Mutating a nanobody against a PqqD family chaperone

A tyrosine on a beta strand was the landmark of this site, which ran from a group of strands across a short loop to a helical surface. The target was a lasso peptide biosynthesis PqqD family chaperone from Paenibacillaceae, possibly just one domain of it, and the binder was a 126-residue nanobody. All structures here were modelled, and every verdict came from a predicted interface score, with no affinity measured.

Target sequence: MTKQTIVLEDTVCQGKGNLVSSMDGEKVLMNIGNGKYYNLGEIGGRIWDLIEAPTPVSQLIDGLMEEYEVKRSTCEEHVFNFLQTMLTERLLEVQSTVNL

Starting nanobody: QVQLQESGGGLVQAGGSLRLSCAASGSTSGISYTGWYRQAPGKEREFVAGIFRSGIIVYADSVKGRFTISRDNAKNTVYLQMNSLKPEDTAVYYCAVALKSFGIYTITDVDAMDYWGQGTQVTVSS

Predicted complex (target, then binder):
Amino acid sequence: MTKQTIVLEDTVCQGKGNLVSSMDGEKVLMNIGNGKYYNLGEIGGRIWDLIEAPTPVSQLIDGLMEEYEVKRSTCEEHVFNFLQTMLTERLLEVQSTVNL
Amino acid sequence: QVQLQESGGGLVQAGGSLRLSCAASGSTSGISYTGWYRQAPGKEREFVAGIFRSGIIVYADSVKGRFTISRDNAKNTVYLQMNSLKPEDTAVYYCAVALKSFGIYTITDVDAMDYWGQGTQVTVSS
């Protein structure tokens, strides 16, 4: 069974097999496997850095709340949407807590 | 609102060169990416080259080493210098921009672009 949805209790990490260009706070990622180029966006670039090592999603959100003045619900929505897209594009590794 | 005006297309012999320009006007401060795309008859629009706000540059494999993208921020203009042109490069060339976004997007996905120019024809004869 394949992970379908990211939740707060998951631990996430950068996917392997990507080449990353970083300049002036911007990140452009090339996935070697599919040949696509991705712009992570300004906030997405920071998320990428914060998950260089395996990081609980709740800890990621807490860290971003320290850097950005937004409501927590807004931050959570953006983080989950971003991480979900990364999972779908196979740019993310996930350590799930899903019970079987 | 962003308006894009391409220029510099034309007819050229194989091995020749052309320089395309994409001038942006309107609310340009939100642009995060400008790219060139092309559409040959009977084919889908495809990515050619792009330049990001930061100055990061990417090229499609088919044009690497022959095409050079550059930018003049004072003129809000992005250029595509096309050298060593081949008949296979014959297409309508479009510029497109993506605005700043919180979300991740792929530049090879034409649906990710927010504004498009009208296109300029490039024809390479053998």

Numbering is sequential along each chain and follows no antibody scheme. At the start, the binder's CDR2 lay against target residues S21 to V28, while CDR3 followed the strand carrying that tyrosine, Y37, and reached the helix bearing F82. Each design was made from, and compared with, the best one so far, called the working design.

1. S to W at position 32 in CDR1 and S to L at position 54 in CDR2 were predicted to destabilize the complex severely. Binder S32 had only grazed target E26, but S54 had packed against M23 and hydrogen bonded to E26 through both backbone and side chain. No reliable pose emerged, perhaps because leucine lacks a hydroxyl or because tryptophan crowded the area.

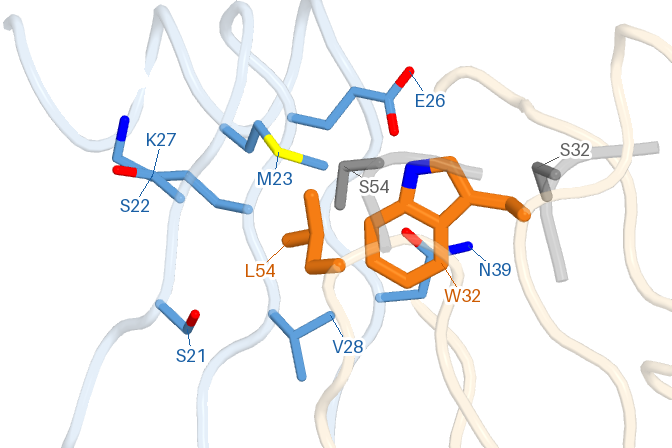
S to L at 54 and S to W at 32 near target M23 and E26, with old side chains gray, new ones orange and target residues blue. Throughout, dashed lines are the polar contacts of just the one model drawn; only those that persist from model to model count as bonds in the text.

2. With Y to V at position 33 in CDR1 and T to N at position 108 in CDR3, predicted affinity was much higher. Position 33 made no steady target contact either way. Binder T108 had merely brushed target K36, whereas N108 packed against it and hydrogen bonded to the Y37 backbone. An amide reaching the strand is a plausible explanation, though an indirect effect of V33 could not be excluded. This became the working design.

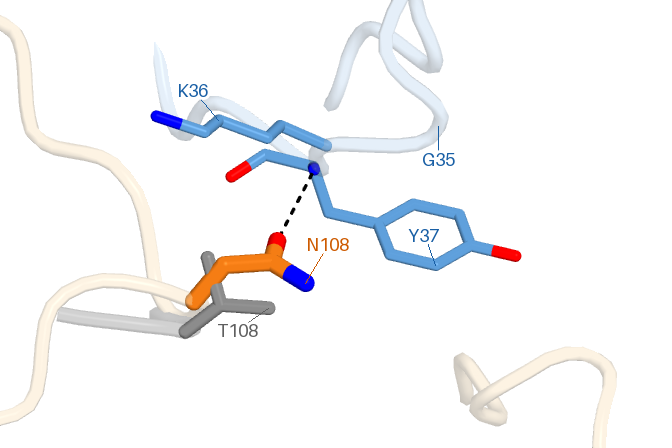
T to N at 108 beside target G35, K36 and Y37.

3. T to M at position 106 and I to S at position 107, both in CDR3, were predicted to be highly damaging. Binder T106 had hydrogen bonded to the target Y37 backbone and packed on Y38, while I107 had paired backbones with Y37 and lay against its side chain. The variant could not be placed with confidence. Both mutations removed beta branching, which favors an extended backbone, and serine also gave up hydrophobic surface.

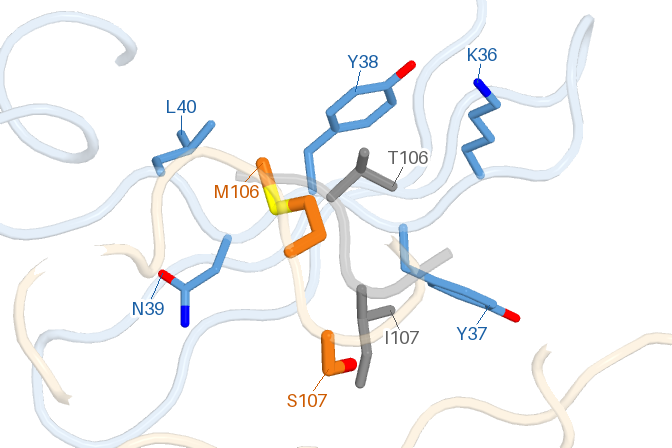
T to M at 106 and I to S at 107, laid onto the earlier design's pose, with target K36 to L40.

4. The design with V to Y at position 58 in CDR2 and I to V at position 107 was far inferior by the score. Both original residues had packed against target Y37, and the model found no convincing replacement arrangement. Enlarging one while trimming the other may have spoiled the fit around that ring.

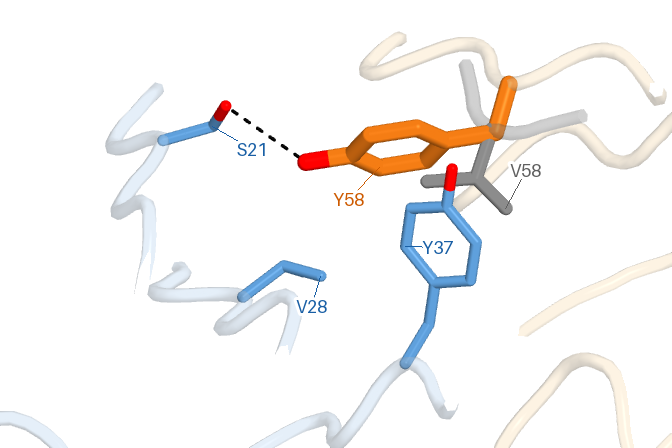
V to Y at 58 with target S21, V28 and Y37.

5. S to V at position 54 and I to D at position 104 in CDR3 were predicted to be strongly deleterious. Binder I104 had rested among target Y38, L40, F82 and T85, a largely hydrophobic patch where a carboxylate would be costly to bury. Valine also removed the hydroxyl that bonded to target E26. Either could explain why the binding mode became uncertain.

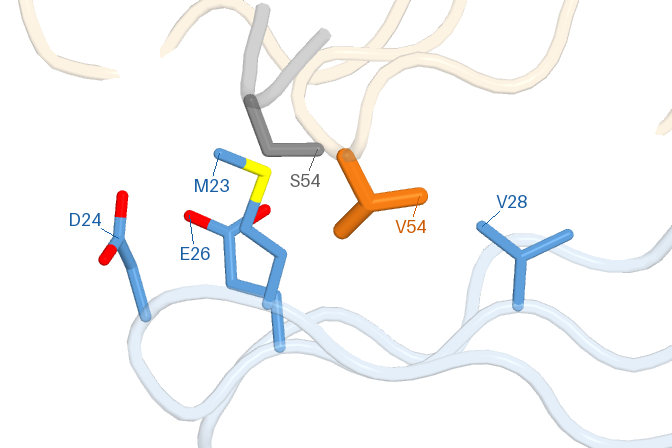
S to V at 54 near target M23, D24 and E26.

6. Predicted affinity was far lower after G to L at position 55 in CDR2, S to T at position 101 in CDR3 and I to W at position 107. Binder G55 had lightly touched target M23, and S101 had shared a backbone hydrogen bond with E42. The variant had no dependable pose. Tryptophan may have been too large beside target Y37, or losing glycine may have strained CDR2.

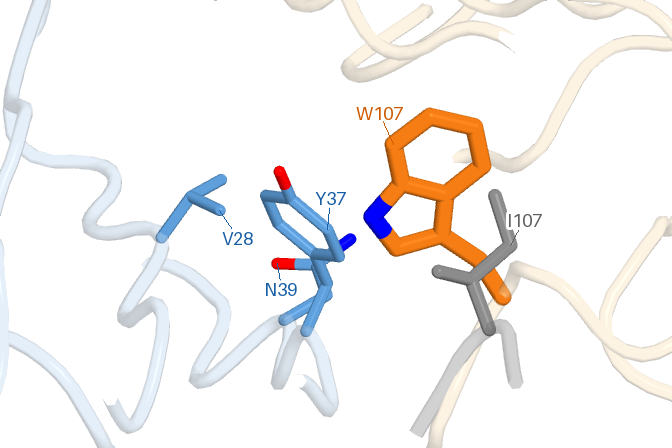
I to W at 107 with target V28, Y37 and N39.

7. V to Y at position 58, S to Q at position 101 and Y to R at position 105 in CDR3 were predicted to destabilize the complex greatly. Binder Y105 had held target N39 by packing, backbone pairing and a further hydrogen bond, which a flexible, charged arginine might not reproduce. The mutations also disturbed the residues facing target Y37 and E42, and with no trustworthy model the blame could not be divided.

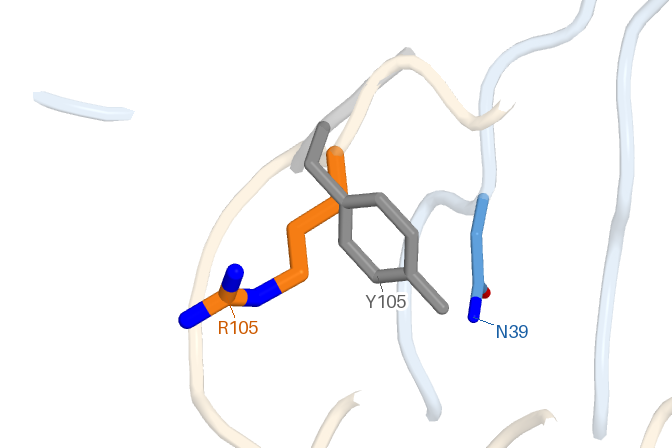
Y to R at 105 beside target N39.

8. Three CDR2 mutations, R to K at position 53, V to H at position 58 and Y to M at position 59, were predicted to be very damaging. Binder R53, initially salt bridged to target D24, only skimmed E26 in the working design. Binder Y59 had bonded to target Y37 through its backbone, which methionine could in principle also do. The pose was unresolved, and a larger, more polar ring replacing V58 against Y37 was one possible cause.

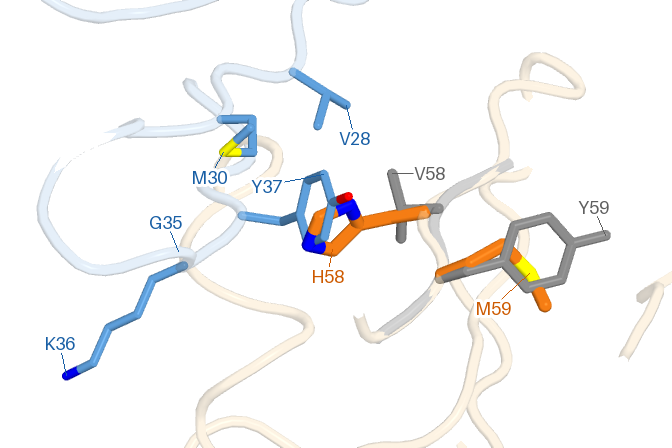
V to H at 58 and Y to M at 59, laid onto the earlier design's pose, near target V28, M30 and Y37.

9. S to Q at position 32, I to M at position 56 in CDR2 and Y to F at position 59 gave a design that was greatly inferior by the score. Binder I56 had nestled against target S21, S22, M23 and V28, while the other two positions made lighter or backbone contacts. No credible complex was obtained. Unbranched methionine may have filled the I56 site poorly, although it was not tested alone.

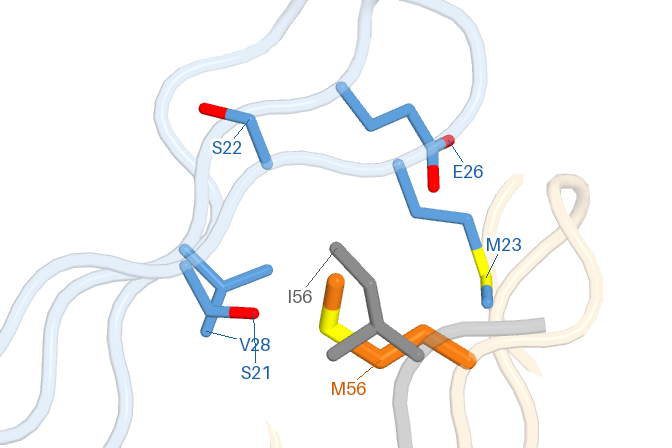
I to M at 56 among target S21, S22, M23 and V28.

10. F to L at position 52 in CDR2 and T to V at position 106 were predicted to be neutral. Binder L52 kept contact with target E26 but lost V28 and N39, which binder I107 picked up. V106 gave up threonine's hydrogen bond and packed on target K36 as well as Y38. Elsewhere, binder R53 regained a bond to the target D24 backbone, while F47 and Y59 lost contacts with target Y37 and N108 lost its packing on K36. The trades apparently cancelled, and the working design was unchanged.

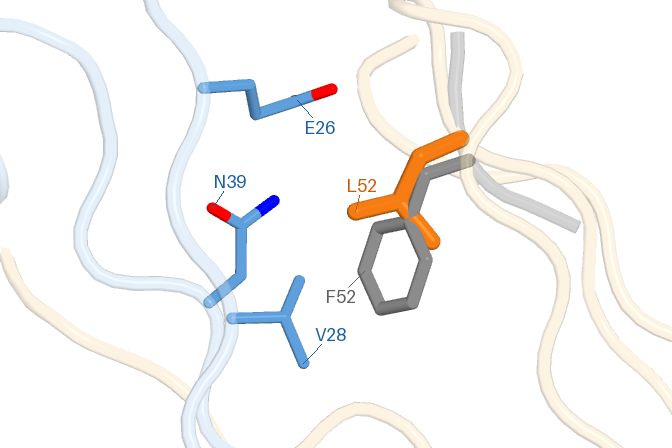
F to L at 52 with target E26, V28 and N39.

11. I to V at position 56 and S to D at position 101 were predicted to be strongly deleterious, and the model could not settle on a pose. Valine offered less surface to the target's S21 to M23 stretch and V28. Aspartate put a negative charge where the binder backbone had bonded to target E42, so repulsion was another possibility.

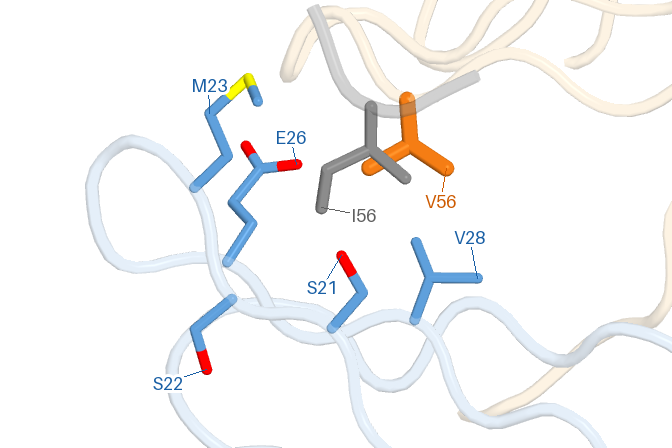
I to V at 56 with target S21, S22, M23 and V28.

12. For S to A at position 54, G to S at position 55 and Y to Q at position 59, predicted affinity was much lower. No reliable structure showed what became of the bonds to target E26 and Y37. Alanine is small, so bulk at 54 was an unlikely cause here. Loss of the hydroxyl fitted all three replacements of S54, though each came with other mutations.

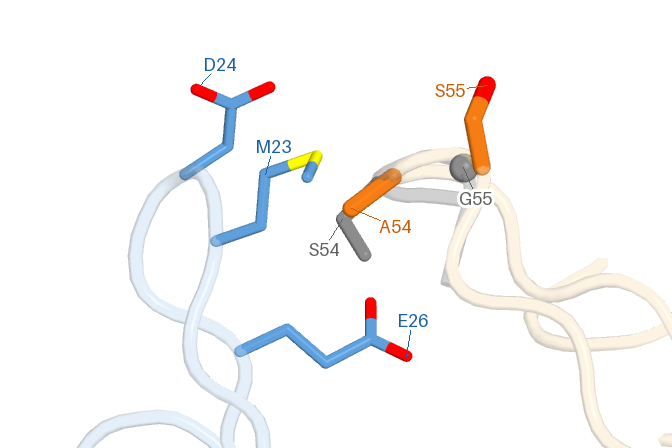
S to A at 54 and G to S at 55 near target M23, D24 and E26.

13. In CDR3, G to Q at position 103 and Y to E at position 105 were predicted to destabilize the complex severely. Binder G103 had passed close to target N39, L40 and G41, where a side chain might not fit. Glutamate removed the aromatic ring from the residue holding N39. The resulting placement was too uncertain to separate these effects.

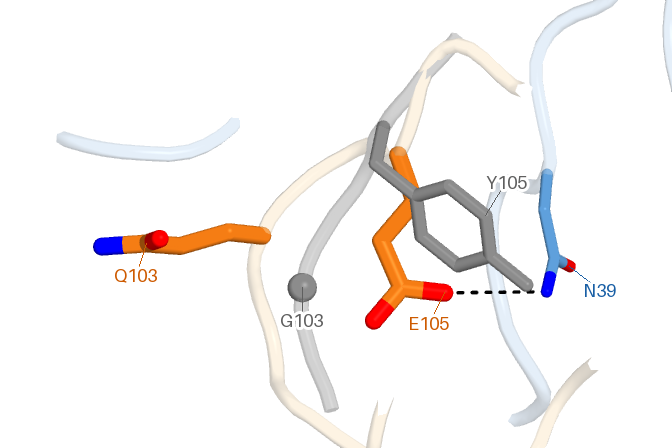
Y to E at 105 and G to Q at 103 with target N39.

14. F to L at position 52, T to I at position 106 and M to Y at position 113 in CDR3 were predicted to be advantageous. Binder L52 again packed only on target E26, with I107 taking up V28 and N39. I106 traded a hydrogen bond for packing on target K36 alongside Y38, and N108 gained a bond to the G35 backbone. The contacts of binder F47 with target Y37 and of S101 with E42 were lost. Compared with design 10, isoleucine's extra carbon may have helped, but so might Y113, despite having no steady target contact. All three were carried into the new working design.

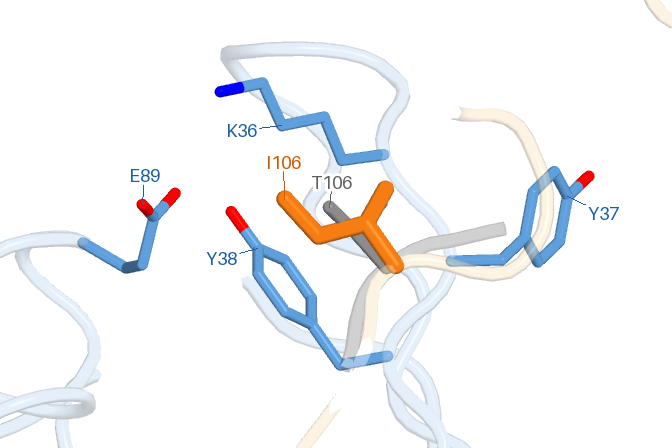
T to I at 106 with target K36, Y37, Y38 and E89.

15. The design with I to V at position 104 and I to A at position 106 was inferior by the score. Binder V104 kept target Y38, L40 and T85 and added F82 and M86. A106 still touched K36 and Y38, and binder L52 regained N39. These contacts did not explain the decline, though smaller side chains may have buried less surface.

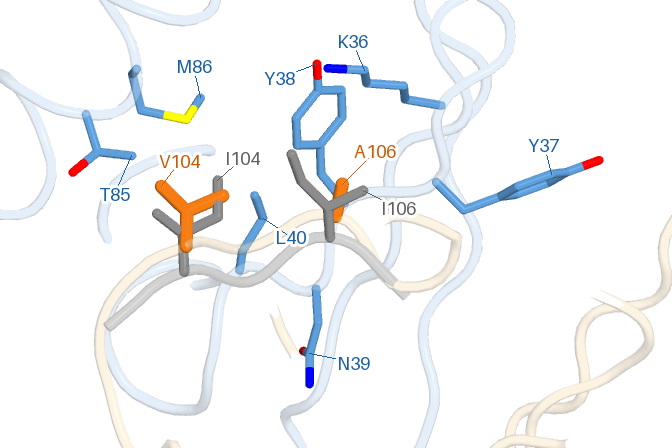
I to V at 104 and I to A at 106 near target K36, Y38, L40, T85 and M86.

16. L to Y at position 52, F to I at position 102 in CDR3 and I to L at position 104 were predicted to be highly damaging. These binder positions had packed on target E26, on H78, and on Y38, L40 and T85, respectively. No dependable pose remained. Losing the ring against H78 may have mattered, as may the altered shapes at the other two positions.

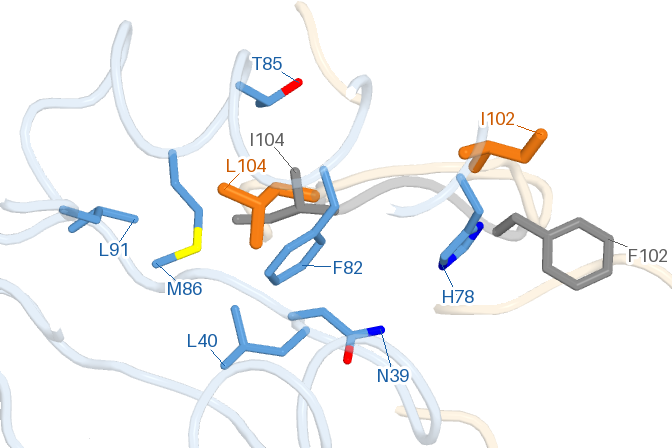
I to L at 104 and F to I at 102 near target L40, H78, F82 and T85.

17. Y to N at position 59 and I to P at position 104 were predicted to be beneficial. Binder Y59 had by then only grazed target Y37, and N59 restored the backbone hydrogen bond. P104 left target Y38 and L40 to pack on the helix at F82, T85 and M86. Binder L52 recovered V28 and N39, and S101 its bond to E42. Proline may have stiffened CDR3 in a suitable shape, but neither mutation was isolated. Both were kept.

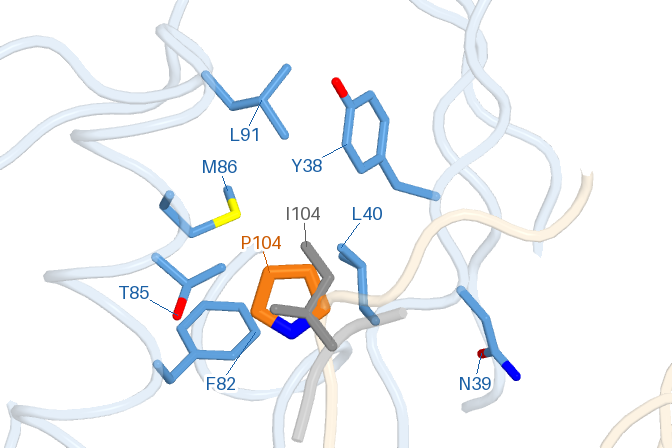
I to P at 104 with target Y38, L40, F82, T85 and M86.

Design 17 was the best overall, far superior to the start by the score and with a confidently modelled interface. It carried V33, L52, N59, P104, I106, N108 and Y113.

Final nanobody: QVQLQESGGGLVQAGGSLRLSCAASGSTSGISVTGWYRQAPGKEREFVAGILRSGIIVNADSVKGRFTISRDNAKNTVYLQMNSLKPEDTAVYYCAVALKSFGPYIINDVDAYDYWGQGTQVTVSS

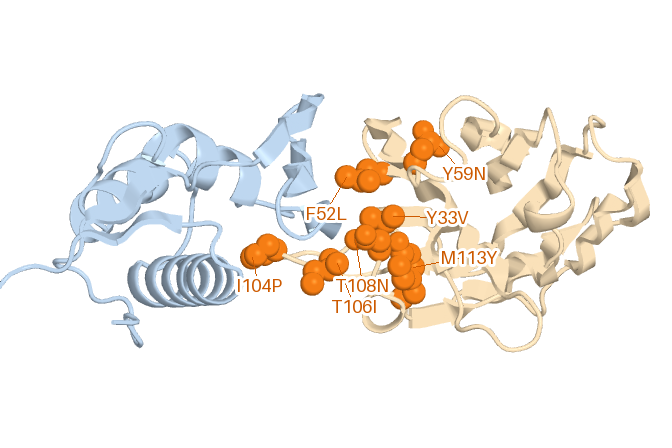
The whole final complex, with the target pale blue, the binder pale orange and side chains that differ from the start as orange spheres.

The predictions favored a CDR3 that paired its backbone with target Y37 and N39, using binder Y105 against N39, isoleucines at 106 and 107 over the strand, and asparagine at 108 to reach the G35 and Y37 backbone. Toward the helix they favored F102 against target H78, glycine at 103 beside L40, and compact, nonpolar proline at 104. In CDR2 they favored S54 bonding to target E26, I56 against M23 and V28, and V58 against Y37, with either leucine or phenylalanine tolerated at 52. Because mutations always came in groups, the warnings apply to combinations: the predictions disfavored designs that put charge at 101, 104 or 105, placed larger rings at 58 or 107, removed the S54 hydroxyl, replaced G55 or G103, or shortened the isoleucines at 56, 106 or 107.